# Fitting a nanobody to an HTH psq-type domain

How can a binder cover greasy side chains without stranding the polar groups between them? That was the problem at this site on an HTH psq-type domain-containing protein, where phenylalanines and isoleucines lay among charged residues and open loops. Every structure here, and every gain, loss or tie, was computed rather than measured.

The target: MLSKNHHFLKKFSISDAAIAYRKPRSTILKYIKSGDFELDYNNLIEYSQLVKKLGEITSPIRDERDQQIEKLKDEVMHLKKQLNFFKYTSISNKHRLLISHKDSI

The starting nanobody: QVQLQESGGGLVQAGGSLRLSCAASGNIFNILAMGWYRQAPGKEREFVASIFVSGTTNYADSVKGRFTISRDNAKNTVYLQMNSLKPEDTAVYYCAVARISYSSGPRLEIYWGQGTQVTVSS

Backbone model:
């Protein structure tokens, strides 16, 4: 039985499939040419076809080190976004205090 | 860990319109798609619409042509414009975010909001 996520991620563009499976677009196009994937009239690929060829996106992280690396990558990106937001908010708060406090949310 | 905040629900008469919003915060690294599910009392949660970071959209057949999903990537916010509302659209609408990790192969994580009530009176 397909997972609950199937409907949320029902159809993929070629680019979305490449991103989700960390494959080059050329690999996805090759699978289309070979008949592994069929495009619908909107040039989208059904998730069930992706699963049949490439497996579920929900494949578990197998190695404890890989899990820790992924957590650290997530934290680094989160901290970078917080730093960018802090820089923007500091400039914006100074500007907002001169104009309107209401816009500082 | 992703936090989701829905807004825009309420009471509206049949034929009316509402616009739902959902802002994602926290660990928003590698968001693949955002979307909406709904759950009417006594029923299972059902898919409504989704949008990939690329802009690709998916809709349930029951809402095609009436609902439009859109996204503001800079704000990590997804919107659901609901037009021509019917009493059968009455439900709690849940925002959902699909986030993916790549370390040992793709791994999908789904995060859910707390929901916002939509009531369509006849």
């Amino acid at each position: 039985m397909l997972s609950k996520n199937h409907h949320f991620l029902k159809k993929f563009s070629i680019s979305d499939a490449a991103i989700a499976y960390r494959k080059p677009r050329s690999t996805i196009l090759k699978y289309i040419k070979s008949g592994d994937f069929e495009l619908d009239y909107n040039n989208l690929i059904e998730y069930s076809q992706l699963v049949k060829k490439l497996g579920e996106i929900t494949s578990p992280i197998r190695d404890e080190r890989d899990q820790q690396i992924e957590k650290l990558k997530d934290e680094v990106m989160h901290l970078k976004k917080q730093l960018n937001f802090f820089k923007y908010t500091s400039i914006s708060n100074k500007h907002r205090l001169l104009i309107s406090h209401k816009d500082s949310i | 860990q992703v936090q989701l905040q829905e807004s825009g629900g309420g009471l509206v008469q049949a034929g009316g319109s509402l616009r739902l919003s959902c802002a994602a915060s926290g660990n928003i690294f590698n968001i693949l798609a955002m979307g909406w599910y709904r759950q009417a009392p006594g029923k299972e949660r059902e898919f409504v619409a989704s949008i990939f970071v690329s802009g690709t959209t998916n809709y349930a057949d029951s809402v095609k042509g009436r609902f439009t999903i859109s996204r503001d990537n800079a704000k990590n916010t997804v919107y659901l414009q609901m037009n021509s509302l019917k009493p059968e659209d009455t439900a709690v609408y849940y925002c959902a975010v699909a986030r993916i990790s790549y370390s040992s192969g793709p791994r999908l994580e789904i995060y859910w909001g707390q929901g916002t009530q939509v009531t369509v009176s006849s």

Numbering runs sequentially along each chain, not by an antibody scheme. At the start, the nanobody surrounded target F8, hydrogen-bonded to target D16 through CDR2, and reached target A20, R22 and I57 with CDR3. All mutations were in the binder, and each variant was made from, and compared with, the best so far, the working design.

## CDR3, CDR2 and the target helix

We began with I100S, replacing a CDR3 isoleucine that rested on target A20 and I57. With serine there, affinity was predicted to rise. The pose shifted, and both the hydroxyl and the backbone of S100 hydrogen-bonded to target R22, suggesting that a small polar residue suited the end of this helix. This became the working design.

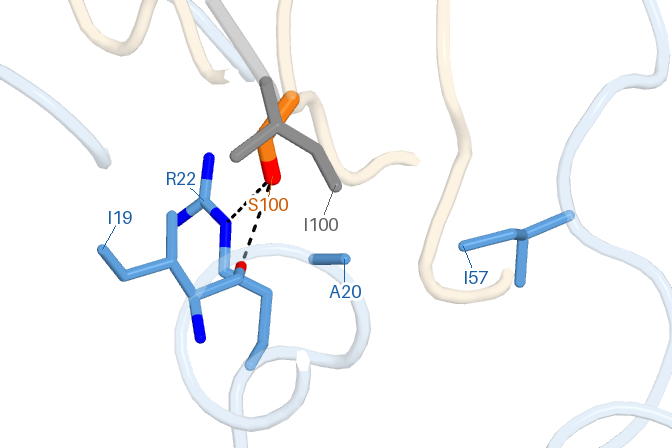
I100S beside target I19, A20, R22 and I57, with the old side chain gray, the new one orange and the target blue. Dashes in these pictures mark polar contacts in a single prediction; the discussion ignores those that don't recur across predictions.

Consider next F52L, T56V, R107L and I110D. The old F52 touched target L9, F12 and D16, T56 met target L44, R107 grazed target I57 and S59, and I110 lay against target F8. Predicted affinity was raised greatly. In a shifted pose, L52 reached target F8, V56 offered target L44 a wholly nonpolar neighbor, and D110 hydrogen-bonded to target H6, while L107 remained peripheral. No single mutation could claim the credit, and all four were carried forward.

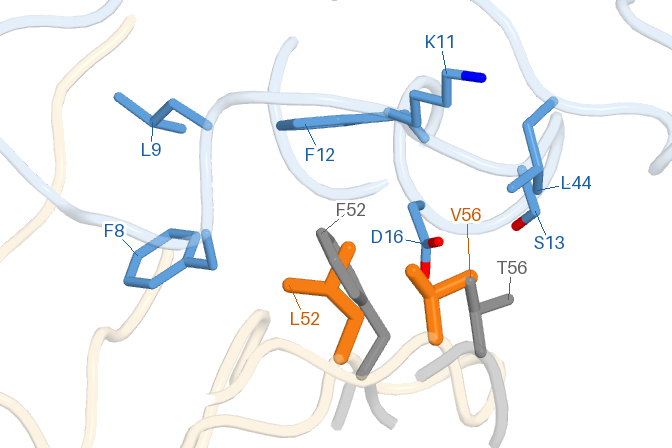
F52L and T56V near target F8, F12, D16 and L44.

Y102M replaced a CDR3 ring lying against target R22. The computed verdict was a neutral change. Methionine kept that contact, so the ring seemed dispensable, but the working design retained its tyrosine.

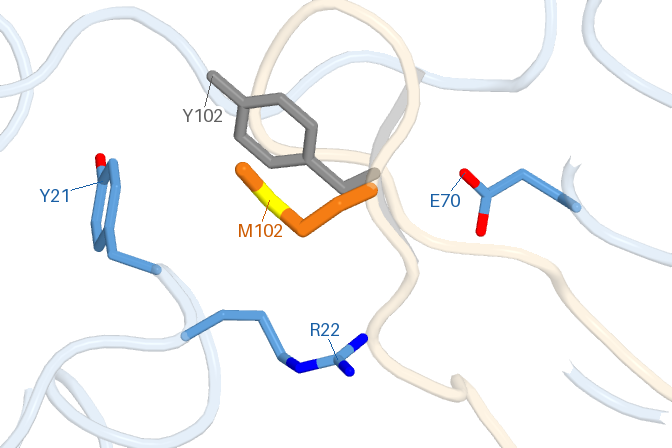
Y102M near target Y21, R22 and E70.

Then came L52V, V53M, S100I and D110Y. L52 touched target F8, F12 and D16, and V53 target D16 and I19. S100 now hydrogen-bonded to the backbone of target I19 and A20, and D110 to target H6. The set was predicted to render the binder far less potent. No reliable pose emerged, so removal of the hydroxyl and carboxylate was only a plausible cause.

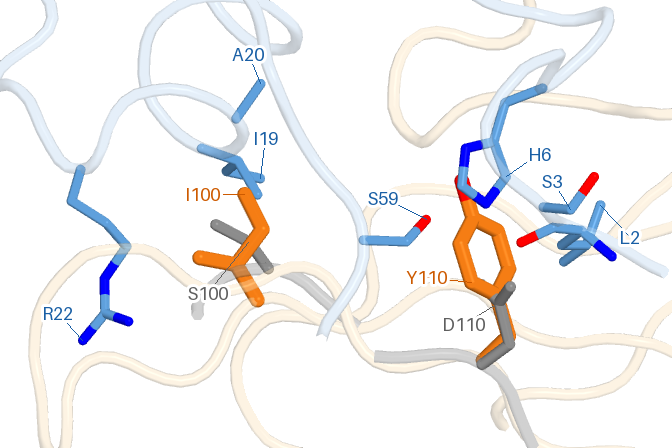
D110Y and S100I laid onto the earlier pose, near target H6, I19, A20 and R22.

## CDR1 and the neighboring loops

L32D, V56I, S100A and L107V altered the CDR1 leucine nestled among target F8, F12, D16, I19 and A20, along with the contact to target L44, the serine's backbone bonds and a glancing touch on target I57, T58 and P60. Should the binder carry all four, the prediction ran, its affinity would fall steeply. The complex could not be modelled with confidence. A carboxylate in that greasy patch, beside target D16, was one likely liability.

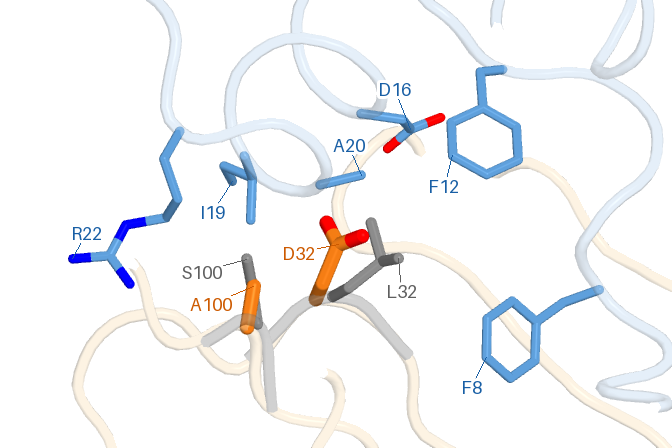
L32D and S100A laid onto the earlier pose, near target F8, F12, D16, I19 and A20.

Take V53F with L107E, where the valine touched target D16 and I19 and the leucine skimmed target I57, T58 and P60. Modelled affinity was raised. F53 lay against target I19 and hydrogen-bonded through its backbone to target D16, while E107 settled on target P60. Either closer fit might have helped, and the pair entered the working design.

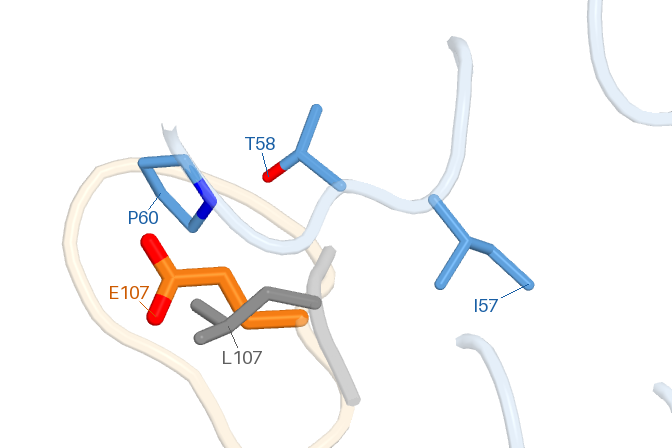
L107E near target I57, T58 and P60.

The next variant combined A33P, S100I, S101R and E107G. A33 touched target F8, S100 bonded to target I19, A20 and R22, S101 brushed target R22, and E107 met target P60. In sum, the prediction was a major setback. R101 and G107 found new hydrogen bonds, but I100 lost the serine's, and the shifted pose drew binder L32 off target F8 and F12. Those losses may have outweighed the gains.

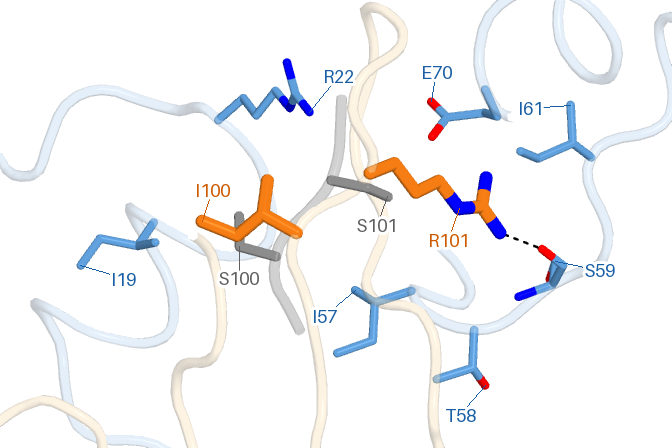
S100I and S101R near target I19, R22 and S59.

N30S, A98G, L108F and D110E changed residues that touched, in turn, target R22, target F8, target H6, F8 and I57, and target H6 again. They were expected to leave the binder less potent. The pose moved, S30 and G98 scarcely reached their partners, F108 left target H6 and I57, and E110 turned to target K4. Preserving the charge at 110 had not preserved its hydrogen bond, though the blame could not be divided.

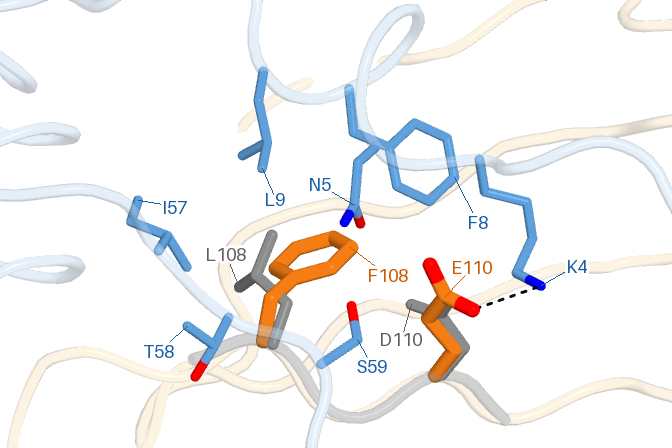
L108F and D110E near target K4, N5, F8, L9 and T58.

## Along the target loop from I57 to P60

P106 of CDR3 sat against target Y21 and I57 and hydrogen-bonded through its backbone to target T58. P106Y came with N30S, F53L and S100N, at residues contacting target R22, D16, I19 and A20. With these in place, computed affinity fell sharply. N100 still bonded to target I19 and A20, but the bonds from position 106 to target T58 and position 53 to target D16 vanished as the pose shifted. Proline's rigidity may have been holding CDR3 in register.

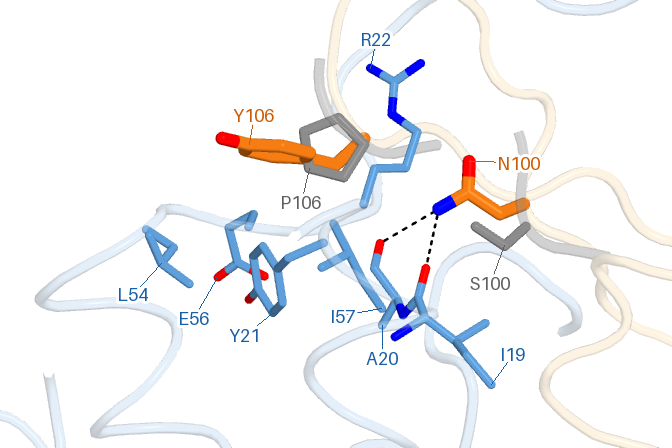
P106Y and S100N near target I19, A20, Y21 and I57.

Now consider F53K and P106T, replacing the ring on target I19 and that same proline. Predicted affinity was lowered. K53 still touched target I19 but lost the backbone bond to target D16, and T106 kept a backbone bond to target T58 but left target I57. A new salt bridge between binder R99 and target D74 apparently did not compensate.

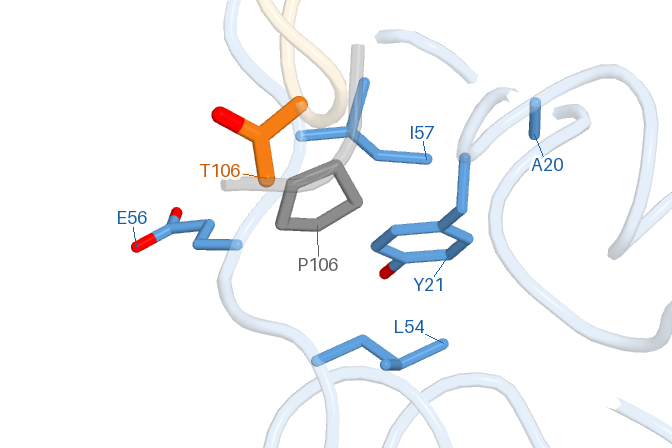
P106T near target Y21, L54 and I57.

## Around target F8

A33I enlarged the CDR1 alanine that touched target F8. The computed result was a setback. I33 met target L2 instead, the pose shifted, and binder L32 lost target F8 and F12. With only one mutation involved, the natural inference was that this spot had little room to spare.

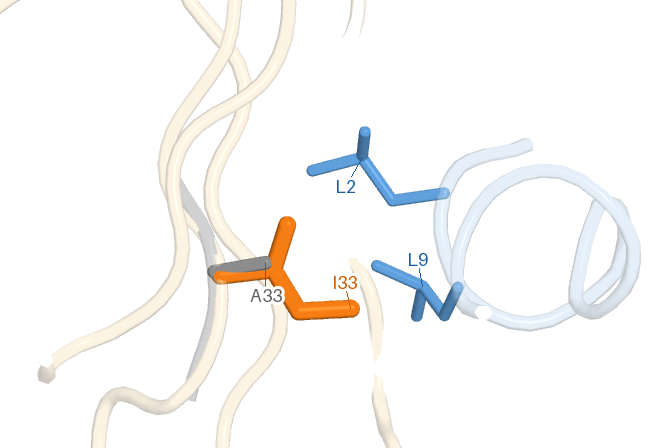
A33I near target L2 and L9.

V56L, A98S, S101K and P106L replaced residues touching, respectively, target L44, target F8, the edge of target R22, and target Y21, I57 and T58. Together they were predicted to make the binder much less potent. L56 and S98 kept their partners, but K101 found no stable one and L106 moved to target I61. Binder S54 and S100 also lost hydrogen bonds, so a displaced CDR3 may have unsettled the wider interface.

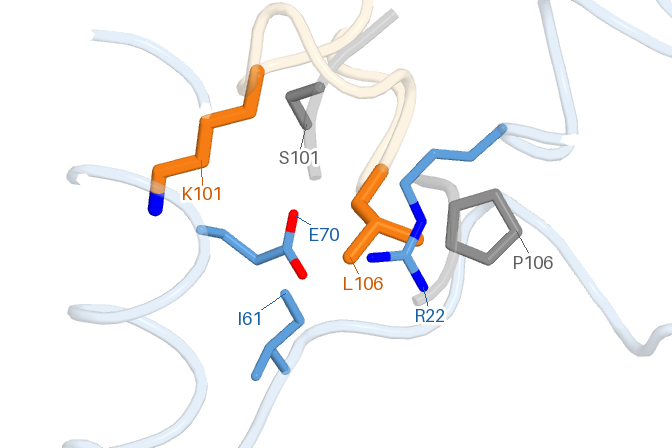
P106L and S101K near target R22, I61 and E70.

## Between the target helix and its flanking loops

S100T and E107G changed the serine bonded to target I19, A20 and R22 and the glutamate on target P60. Should the binder carry both, its affinity was expected to fall. In the shifted pose, T100 touched target I19 and A20 without hydrogen bonding, G107 only grazed target I57, and binder P106 lost its bonds to target T58. Either the added methyl or a looser backbone could have been responsible.

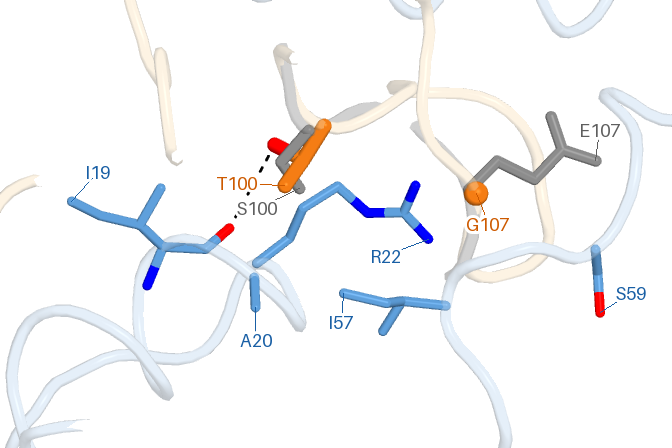
S100T and E107G near target I19, A20, R22 and I57.

Look next at L52F, F53P, V56I and S100I. The CDR2 residues covered target F8, D16, I19 and L44, and the serine held the helix end. Modelled affinity was greatly lowered. The pose changed, F52 traded target F8 for L9 and F12, and I100 turned to target I57. P53, lacking a backbone NH, lost the bond to target D16, one of several likely costs.

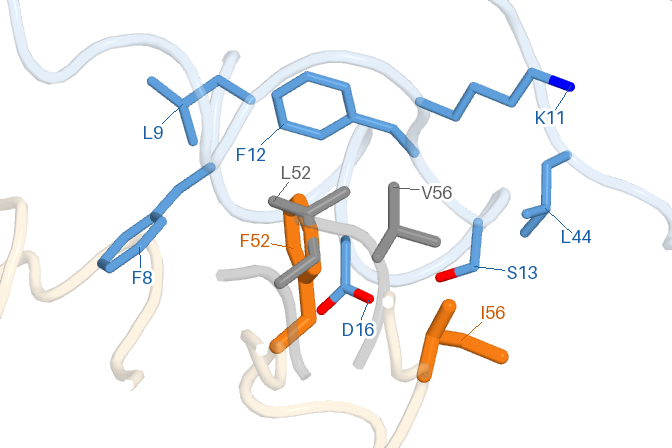
L52F and V56I near target F8, L9, F12, D16 and L44.

S54G, Y102P, E107L and L108R replaced a serine bonded to target S13 and D16, the contacts with target R22 and P60, and a leucine against target H6, F8 and I57. The prediction amounted to a severe setback. Without a trustworthy pose, the missing hydroxyl and the charge placed near target F8 remained only suspects.

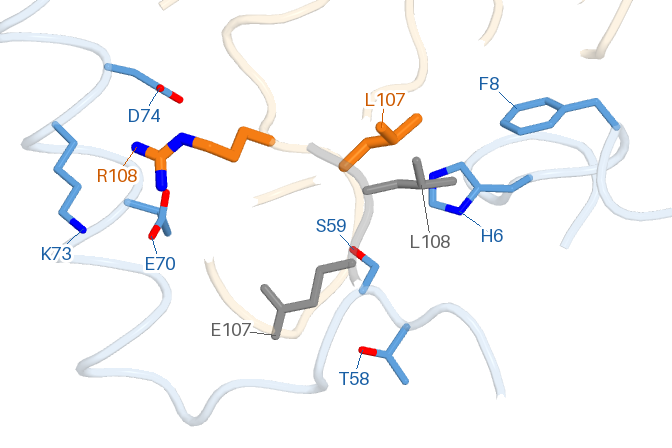
L108R and E107L laid onto the earlier pose, near target H6, F8, T58 and S59.

## CDR2 against target F8 and D16

L52Q put an amide where leucine touched target F8 and D16. It was predicted to render the binder far less potent. Q52 gained a hydrogen bond to the backbone of target K11 but left target F8, and binder L32 slid off target F8 and F12. The new bond seemed poor payment for the disrupted nonpolar cluster.

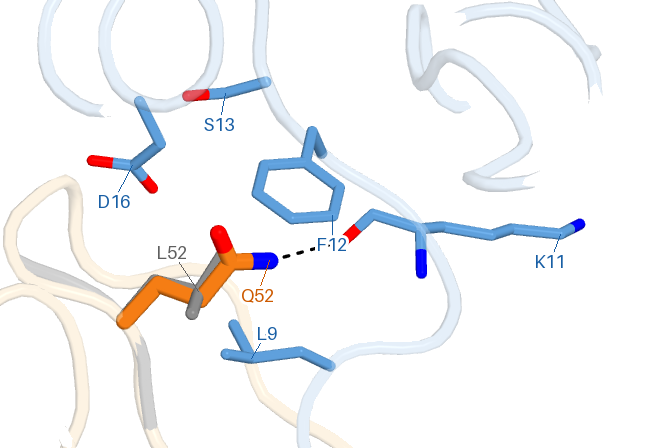
L52Q near target L9, K11, F12 and D16.

N30Y and L52I changed the asparagine against target R22 and that same leucine. With both, computed affinity fell steeply. No dependable pose was found, leaving it open whether the bulky tyrosine or isoleucine's different branching was at fault.

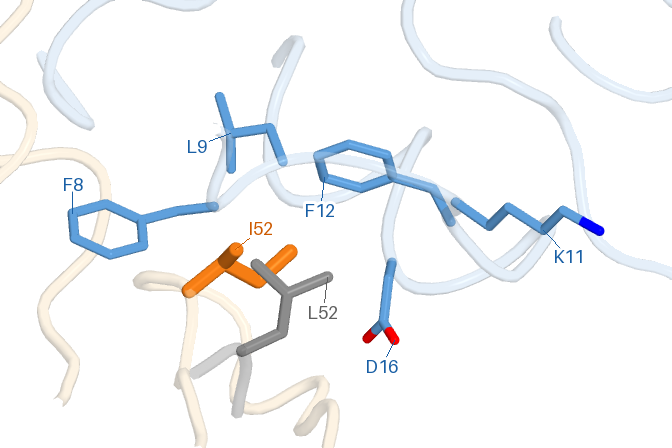
L52I near target F8, L9, F12 and D16.

## What this target wants

The best design overall carried F52L, V53F, T56V, I100S, R107E and I110D. It had a confidently modelled interface and was predicted to bind far better than the start.

Its sequence: QVQLQESGGGLVQAGGSLRLSCAASGNIFNILAMGWYRQAPGKEREFVASILFSGVTNYADSVKGRFTISRDNAKNTVYLQMNSLKPEDTAVYYCAVARSSYSSGPELEDYWGQGTQVTVSS

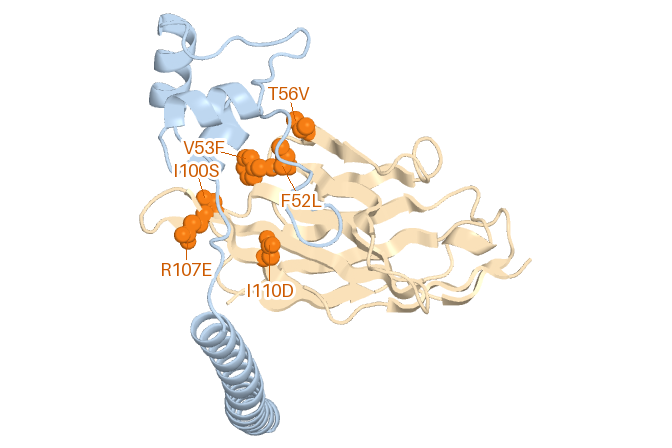
The final complex, with the target pale blue, the binder pale orange and side chains that differ from the start as orange spheres.

The predictions favored a snug nonpolar cluster around target F8, made of leucines at binder positions 32, 52 and 108 and alanines at 33 and 98. Beside it, binder F53 covered target I19 and binder V56 met target L44. Around these, they favored short polar side chains: S54 for target S13 and D16, S100 for the backbone of target I19 and A20, and D110 for target H6. Binder P106 and L108 paired with the backbone of target T58, with E107 against target P60, while position 102 accepted tyrosine or methionine.

Single mutations argued against isoleucine at 33 or 100 and glutamine at 52. Combined mutations cautioned, less firmly, against charge in the cluster, other shapes at 52 and replacing P106. Above all, the predictions favored keeping binder L32 seated on target F8 and F12, since new contacts elsewhere repeatedly failed to make up for a shift that unseated it.